User: What surface does this minibinder cover on its target, a flavin reductase like domain-containing protein from Streptomycetaceae?

Target: MSWAPPVGAFVEPQLFRHILGHVPSPVTVVTAATATGPAGLVVGSFVSVSLEPPLVGIFIDEKSVSWPPMSEAGSFTVNILAHDQQELCARFAKSGAPGDTASKFAGLTWWESPHGNPVLPGTTAWLDCLVRQVQRLGDHFFAVAEVVGLGVDAARPPLVFHRGALHTVAPSDG

Starting binder: MSEKIKKRRLLIKFRKLFRKQDVEGMIELVRKNPDLLPEAKKFYENLYKFMNMGLYFEYQKKKYLGVVEKFSKFVKEVE

Computed backbone of the complex, before any changes:
């Protein structure tokens, strides 16, 4: 049995994106205090990297206008959104003008981590992080950060992104 | 550069000095920029709040307590 791809045939970008949408992901808002004010962006590509030292990672689109000032600040908080925080997701998913990071925070209440990062109330969890390494991987930056502080509200189920829609989780019957 | 942006850049620098445990640098920055003192006090007070809530890893807490104690003495001297 032989297999070869068709000449000049490649996976269509729409199909690739469609298939990746079947991978459920967390919904996080990554926040920081920057030179242009508080900044935040939605990140679905959040992973645990190491237990000792406690490291996490996020992938950021290279075209993000929010990331450069956050990278310059050297610290961020990961806010794990809870099941009822779809409006926070929509708010932080908007594209912003370069240099105007603070407008997304208008009307919000938050508290500051010791590193100055906004910590959004009502989330399932939050992790206060120091950036350790940033590398470019294709059209994304991968930022590895050390977790210095954290909190959880176990009574609040997470918000999940799957197949272009926001969901929550339910226990398996089994 | 606007006064807001200048102050925020100074705060970013201040926090980077804190992460390095460079207390002398933190003090020098505030001495050179006296209008930073209110934000430096907020930083000190917020840091104590978080440490008292038990939301930091113990090894990080030990690391930061020394910095906080030295810096708080400076804040008390200049008030």
């Amino acid at each position: 049995m032989s297999w070869a791809p068709p000449v000049g045939a490649f996976v269509e970008p729409q199909l690739f994106r469609h298939i990746l949408g079947h991978v459920p992901s967390p919904v996080t808002v990554v926040t920081a205090a920057t030179a242009t004010g508080p900044a935040g962006l939605v990140v679905g590509s959040f992973v645990s990297v190491s237990l000792e030292p406690p490291l996490v990672g996020i992938f950021i689109d290279e075209k993000s206008v929010s990331w450069p000032p956050m990278s310059e600040a050297g610290s961020f908080t990961v806010n794990i959104l809870a099941h009822d925080q779809q409006e926070l997701c929509a708010r932080f998913a908007k594209s912003g003008a370069p240099g105007d990071t603070a407008s997304k925070f208008a009307g919000l209440t938050w508290w500051e981590s010791p590193h100055g990062n906004p910590v959004l109330p009502g989330t399932t969890a939050w992790l206060d992080c120091l950036v350790r390494q940033v590398q470019r991987l294709g059209d994304h930056f991968f930022a590895v950060a050390e977790v210095v502080g954290l909190g959880v509200d176990a009574a609040r189920p997470p918000l999940v992104f799957h197949r272009g829609a926001l969901h929550t989780v339910a226990p398996s019957d089994g | 550069m606007s006064e807001k942006i200048k102050k925020r850049r100074l705060l970013i620098k201040f926090r980077k000095l804190f992460r390095k445990q460079d207390v002398e640098g933190m003090i020098e920055l505030v001495r050179k920029n006296p209008d930073l003192l209110p934000e430096a006090k907020k930083f000190y007070e917020n840091l104590y709040k978080f440490m008292n809530m038990g939301l930091y890893f113990e090894y990080q807490k030990k690391k930061y307590l020394g910095v906080v104690e030295k810096f708080s003495k400076f804040v008390k001297e200049v008030e």

Advisor: It covers several strands and their neighbouring loops. Binder helix 1 lies against target T34 to G37, E72, A73 and H115, while helix 3 meets W111 to P114 and W126. The following loop and helix 4 run along the target strand from E146 to L150. All structures and outcomes here come from computation rather than measurement.

User: What happens with R19K/Y59R in the binder?

Advisor: R19, in helix 1, hydrogen-bonds to target H115 and the A73 backbone, and rests against H115 and L130. Y59, in helix 4, hydrogen-bonds to target E146. The modelled interaction gets much weaker, so the start remains the incumbent, the best design so far, on which each mutant is built and judged. K19 keeps L130 but bonds to the target's V131 backbone instead, while R59 forms a salt bridge with target E52. Losing the original hydrogen bonds may be the cost, though neither mutation can be blamed alone.

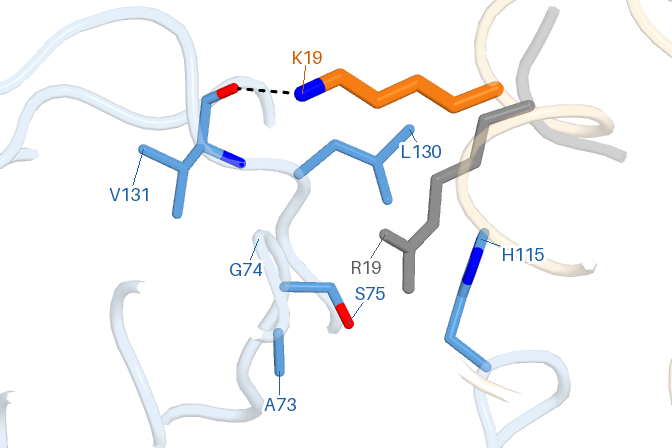
R19K near target A73, H115, L130 and V131, with the old side chain gray, the new one orange and target residues blue. In every panel, a dashed line is a polar contact in that particular model; the discussion ignores those that don't recur across predictions.

User: And I12K?

Advisor: I12, in helix 1, sits against target T34 and A35. With lysine there, the predicted interaction is far weaker, and isoleucine stays. The mutant cannot be placed reliably on the target, so its contacts are unknown. A charge is probably hard to accommodate where a nonpolar side chain lay against the loop.

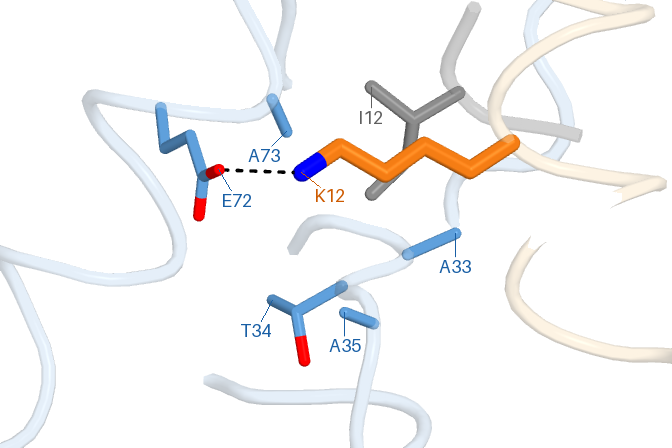
I12K beside target T34, A35, E72 and A73.

User: What about R15K?

Advisor: R15, also in helix 1, leans on target H115. The modelled interaction gets stronger, making this mutant the incumbent. K15 hydrogen-bonds to the H115 backbone, and binder F43 and Y56 gain contacts with that histidine too, although contacts with target T36 and E112 are lost. The slimmer lysine may let the binder close more snugly around H115.

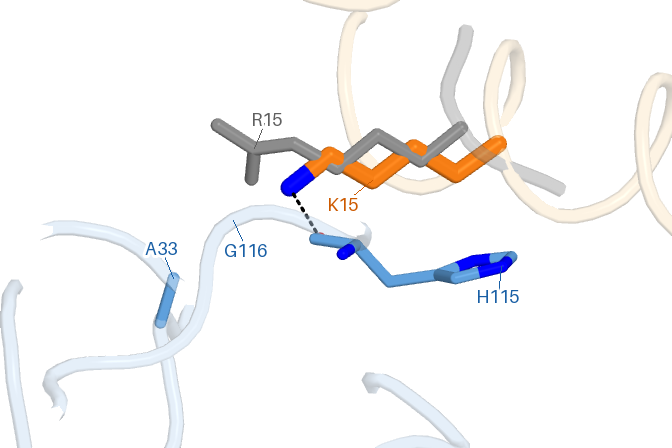
R15K with target A33, H115 and G116.

User: How does L47I/F57L fare?

Advisor: L47, in helix 3, touches target P114. F57, in the binder loop, contacts target P54, V147, V148 and L150, and its backbone hydrogen-bonds to that of V148. Together the mutations strengthen the modelled interaction, and both are carried forward. I47 now touches H115, while L57 retains all the phenylalanine's partners. Extra packing around H115 or an easier fit along the strand could be responsible, but the two effects are not separated.

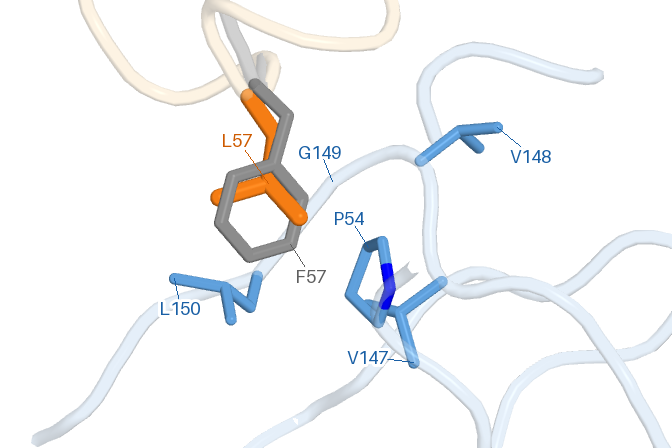
F57L with target P54, V147, V148 and L150.

User: What does F50V do?

Advisor: F50, in helix 3, lies across target W111, S113, P114 and W126. The computed interaction weakens sharply, and the incumbent stands. V50 reaches only W111, and the binder sits differently on the target. Valine seems too short to span a patch where the phenyl ring meets both tryptophans and helps hold the binder in place.

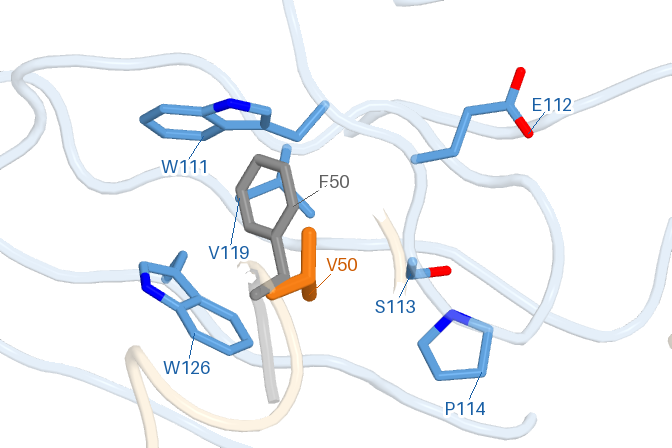
F50V near target W111, S113, P114 and W126, with the old binder laid onto the new pose.

User: And F43L?

Advisor: F43, in helix 3, rests on target H115. Leucine makes the modelled interaction much weaker and is not kept. L43 still touches H115, while binder L57 loses its packing against target V148. Those changes hardly explain so large a drop, though a flat aromatic ring may suit the histidine better than a branched chain does.

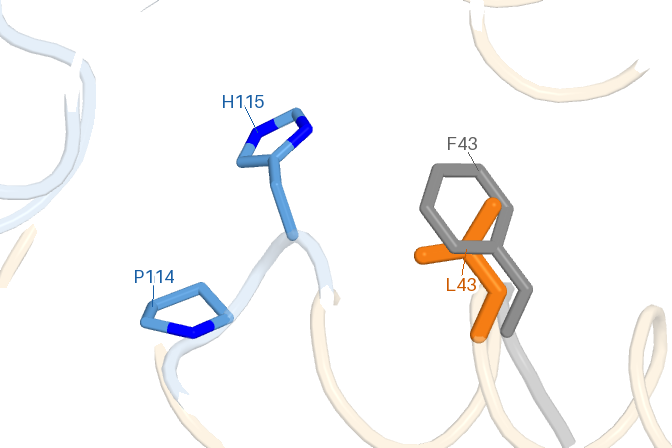
F43L beside target P114 and H115.

User: What comes of Y56W?

Advisor: Y56, in the binder loop, contacts target P114, H115 and V148 and hydrogen-bonds to H115. The result is a far weaker predicted interaction, so tyrosine stays. W56 still touches P114 and H115 but loses the hydrogen bond and V148. Elsewhere, binder I47 shifts from H115 to P114, F50 trades target W126 for E112, L57 leaves target P54, and R19 gains a bond to target S75. The indole lacks tyrosine's hydroxyl, and its bulk probably displaces its neighbours.

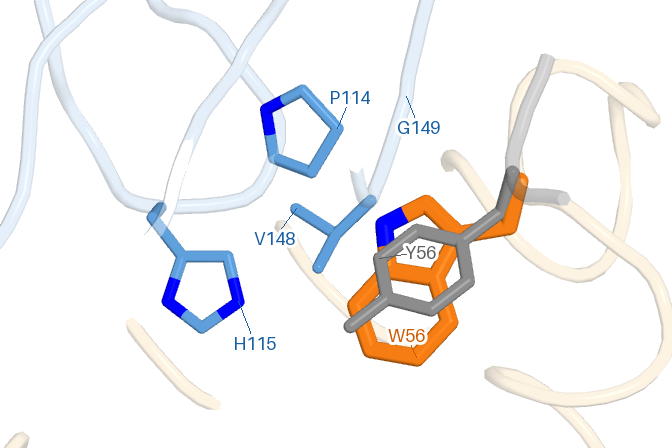
Y56W with target P114, H115 and V148.

User: How about R8N?

Advisor: R8, in helix 1, lies against target A35 and G37. The modelled interaction is essentially unchanged, and the incumbent keeps arginine. N8 touches A35 and hydrogen-bonds to its backbone, suggesting that a small polar residue can serve here without a positive charge.

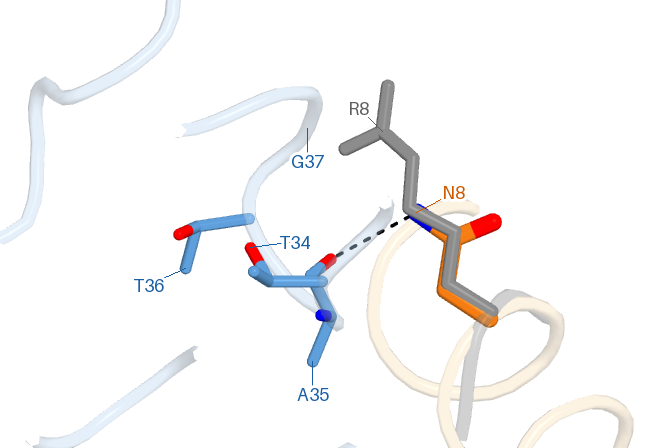
R8N along the target loop from T34 to G37.

User: What happens with Q60A?

Advisor: Q60, in helix 4, hydrogen-bonds to target E146 and the V147 backbone, and touches V148. Alanine gives a stronger modelled interaction and joins the incumbent. A60 keeps only the V148 contact, but binder L55 gains packing against target W126, and binder Y59 now bonds to the V147 backbone. A small side chain may let this stretch settle against the strand, outweighing the glutamine's hydrogen bonds.

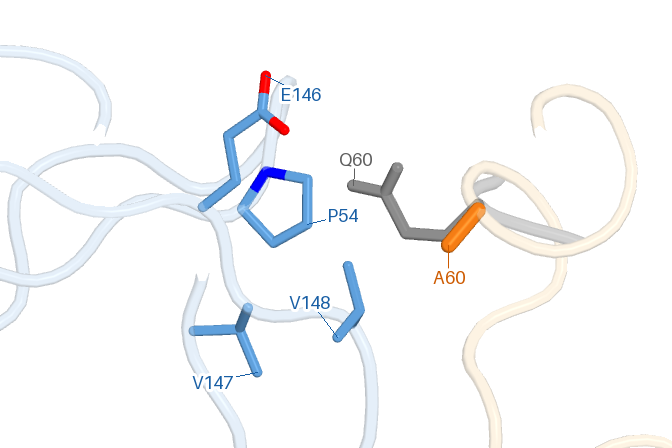
Q60A with target P54, E146, V147 and V148.

User: And R8L/F50V together?

Advisor: In the incumbent, R8 touches target A35 and G37 and bonds to the A35 backbone, while F50 covers target W111, S113, P114 and W126. The predicted interaction gets much weaker, and neither mutation is kept. L8 touches only A35, and V50 only P114. Binder R9 and I12 also lose A35, and R9 loses its salt bridge to target E72. Since F50V was very costly alone, it could account for the drop, leaving the effect of R8L uncertain.

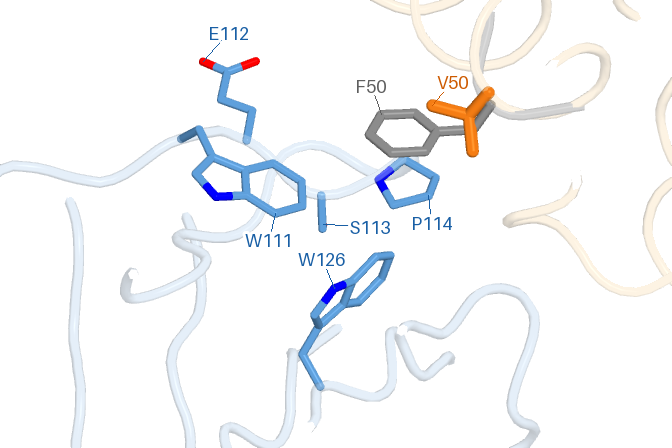
F50V with target W111, S113, P114 and W126.

User: What about F43Y?

Advisor: F43's partner is still target H115. Adding the hydroxyl leaves the modelled interaction about level, so phenylalanine remains. Y43 keeps the packing and adds a hydrogen bond to H115, and binder K42 gains a salt bridge with target E112. Set beside F43L, this suggests that the ring matters more than the extra polar contacts.

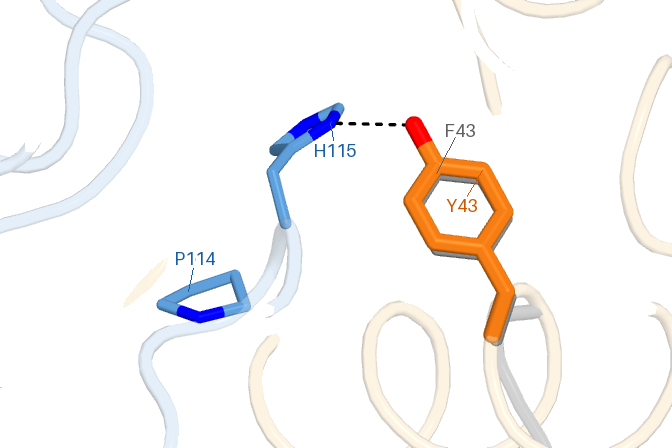
F43Y beside target P114 and H115.

User: How does K16E/F43W compare?

Advisor: K16, in helix 1, hydrogen-bonds to the backbone of target E72, and F43 lies on target H115. This pair weakens the computed interaction, and the incumbent holds. E16 has no lasting target contact, and W43 only grazes H115. Binder Y56 loses its packing on H115 and Y59 its bond to V147, while contacts appear with target G74 and P53. Glutamate cannot donate lysine's hydrogen bond and may be repelled by E72, and tryptophan may be too bulky. Either or both could be responsible.

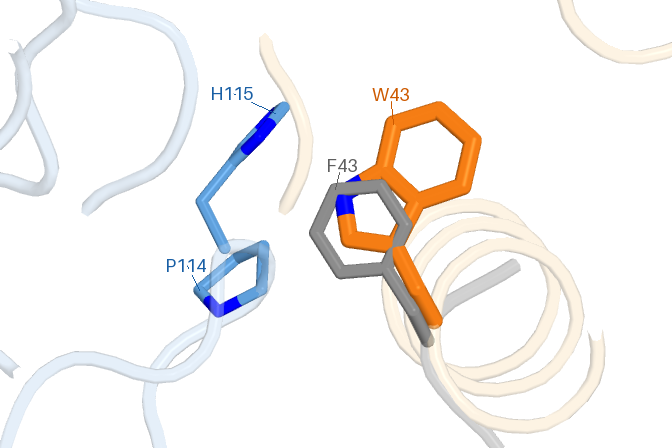
F43W beside target P114 and H115.

User: And A60S?

Advisor: A60 touches target V148. There is little change in the modelled interaction, and alanine is retained. S60 keeps V148 and bonds to target E146 and the V147 backbone, as glutamine did. Binder L55 loses target W126, and Y59 gives up its V147 bond while gaining target P53. Because serine matches alanine while making glutamine's contacts, small size looks more important here than hydrogen bonding.

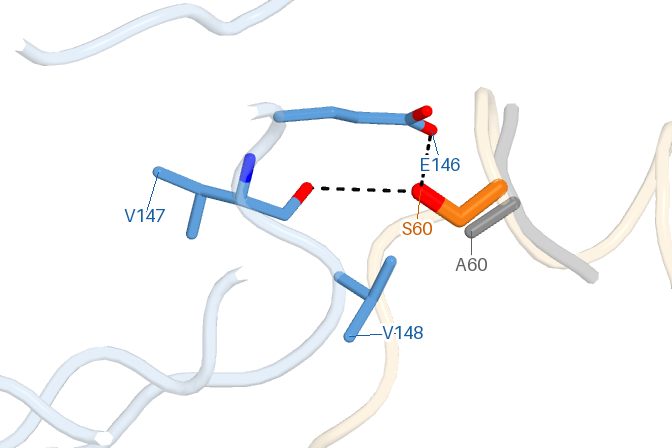
A60S with target E146, V147 and V148.

User: What does L57T do?

Advisor: L57 contacts target P54, V147, V148 and L150, and pairs backbone to backbone with V148. The predicted interaction holds roughly steady, so leucine stays. T57 loses P54, keeps the rest and adds a hydrogen bond to the V147 backbone, which binder Y59 no longer bonds. Other binder residues gain contacts with target P53, G74 and E112. The new contacts may offset the lost packing, with the backbone pairing intact either way.

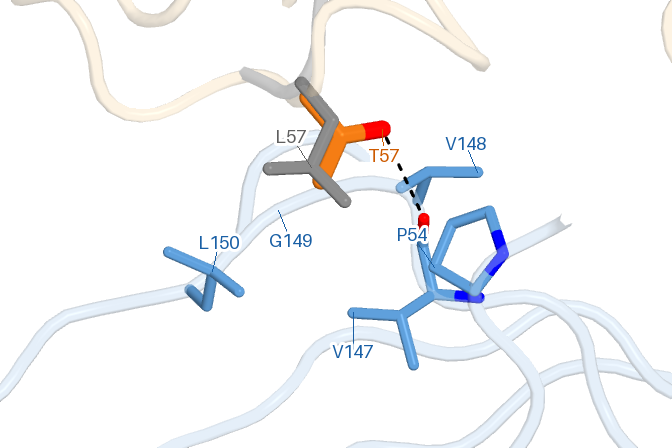
L57T with target P54, V147, V148 and L150.

User: What about R8Y?

Advisor: R8 rests on target A35 and G37 and bonds to the A35 backbone. With tyrosine the modelled interaction becomes far weaker, and the mutation is dropped. Y8 touches target T34 and A35, but binder I12 loses both and R9 loses A35. Binder K63 also comes near the like-charged target R132, and contacts gained with target G74 and E112 do not compensate. The rigid ring probably pushes its helix 1 neighbours off the loop, as flexible arginine and small asparagine do not.

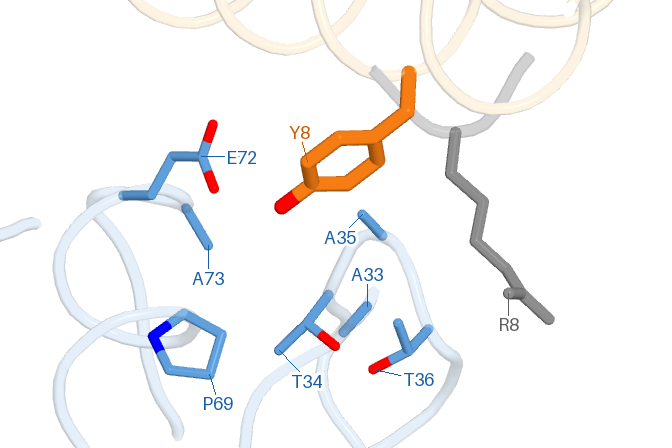
R8Y near target T34, A35, T36 and E72.

User: Which design comes out best, and what does this target want from a binder?

Advisor: The best carries R15K/L47I/F57L/Q60A. Its modelled interaction is much stronger than the start's, and its interface is predicted with confidence.

Final binder: MSEKIKKRRLLIKFKKLFRKQDVEGMIELVRKNPDLLPEAKKFYENIYKFMNMGLYLEYAKKKYLGVVEKFSKFVKEVE

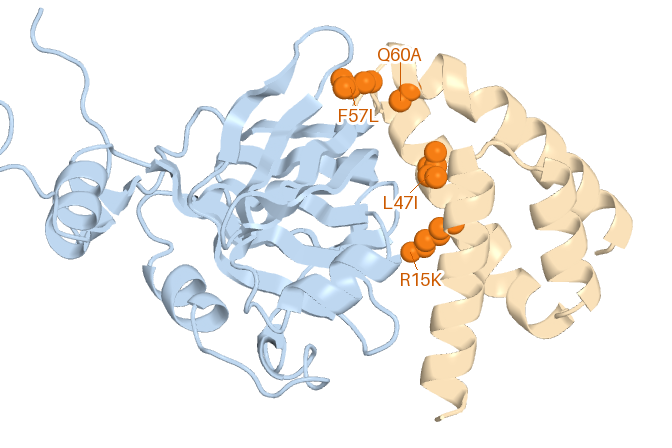
The whole final complex, with the target pale blue, the binder pale orange and side chains that differ from the start as orange spheres.

The predictions favor a binder that surrounds target H115, with lysine at 15, phenylalanine or tyrosine at 43, and tyrosine at 56. Isoleucine at 47 joins that group, though its benefit is seen only together with F57L. They also favor phenylalanine at 50 to span target W111 and W126, and nonpolar isoleucine at 12 against T34 and A35. Along the target strand around V148, binder position 60 does best small, as alanine or serine, and 57 accepts leucine or threonine. Position 8 takes arginine or asparagine. K16, R19 and Y59 hydrogen-bond to the target backbone and seem worth keeping, although the evidence comes from paired mutations.

The predictions disfavor lysine at 12, valine at 50, leucine at 43, tryptophan at 56 and tyrosine at 8. On this surface, they tend to reward a side chain of fitting size and shape more than an added hydrogen bond.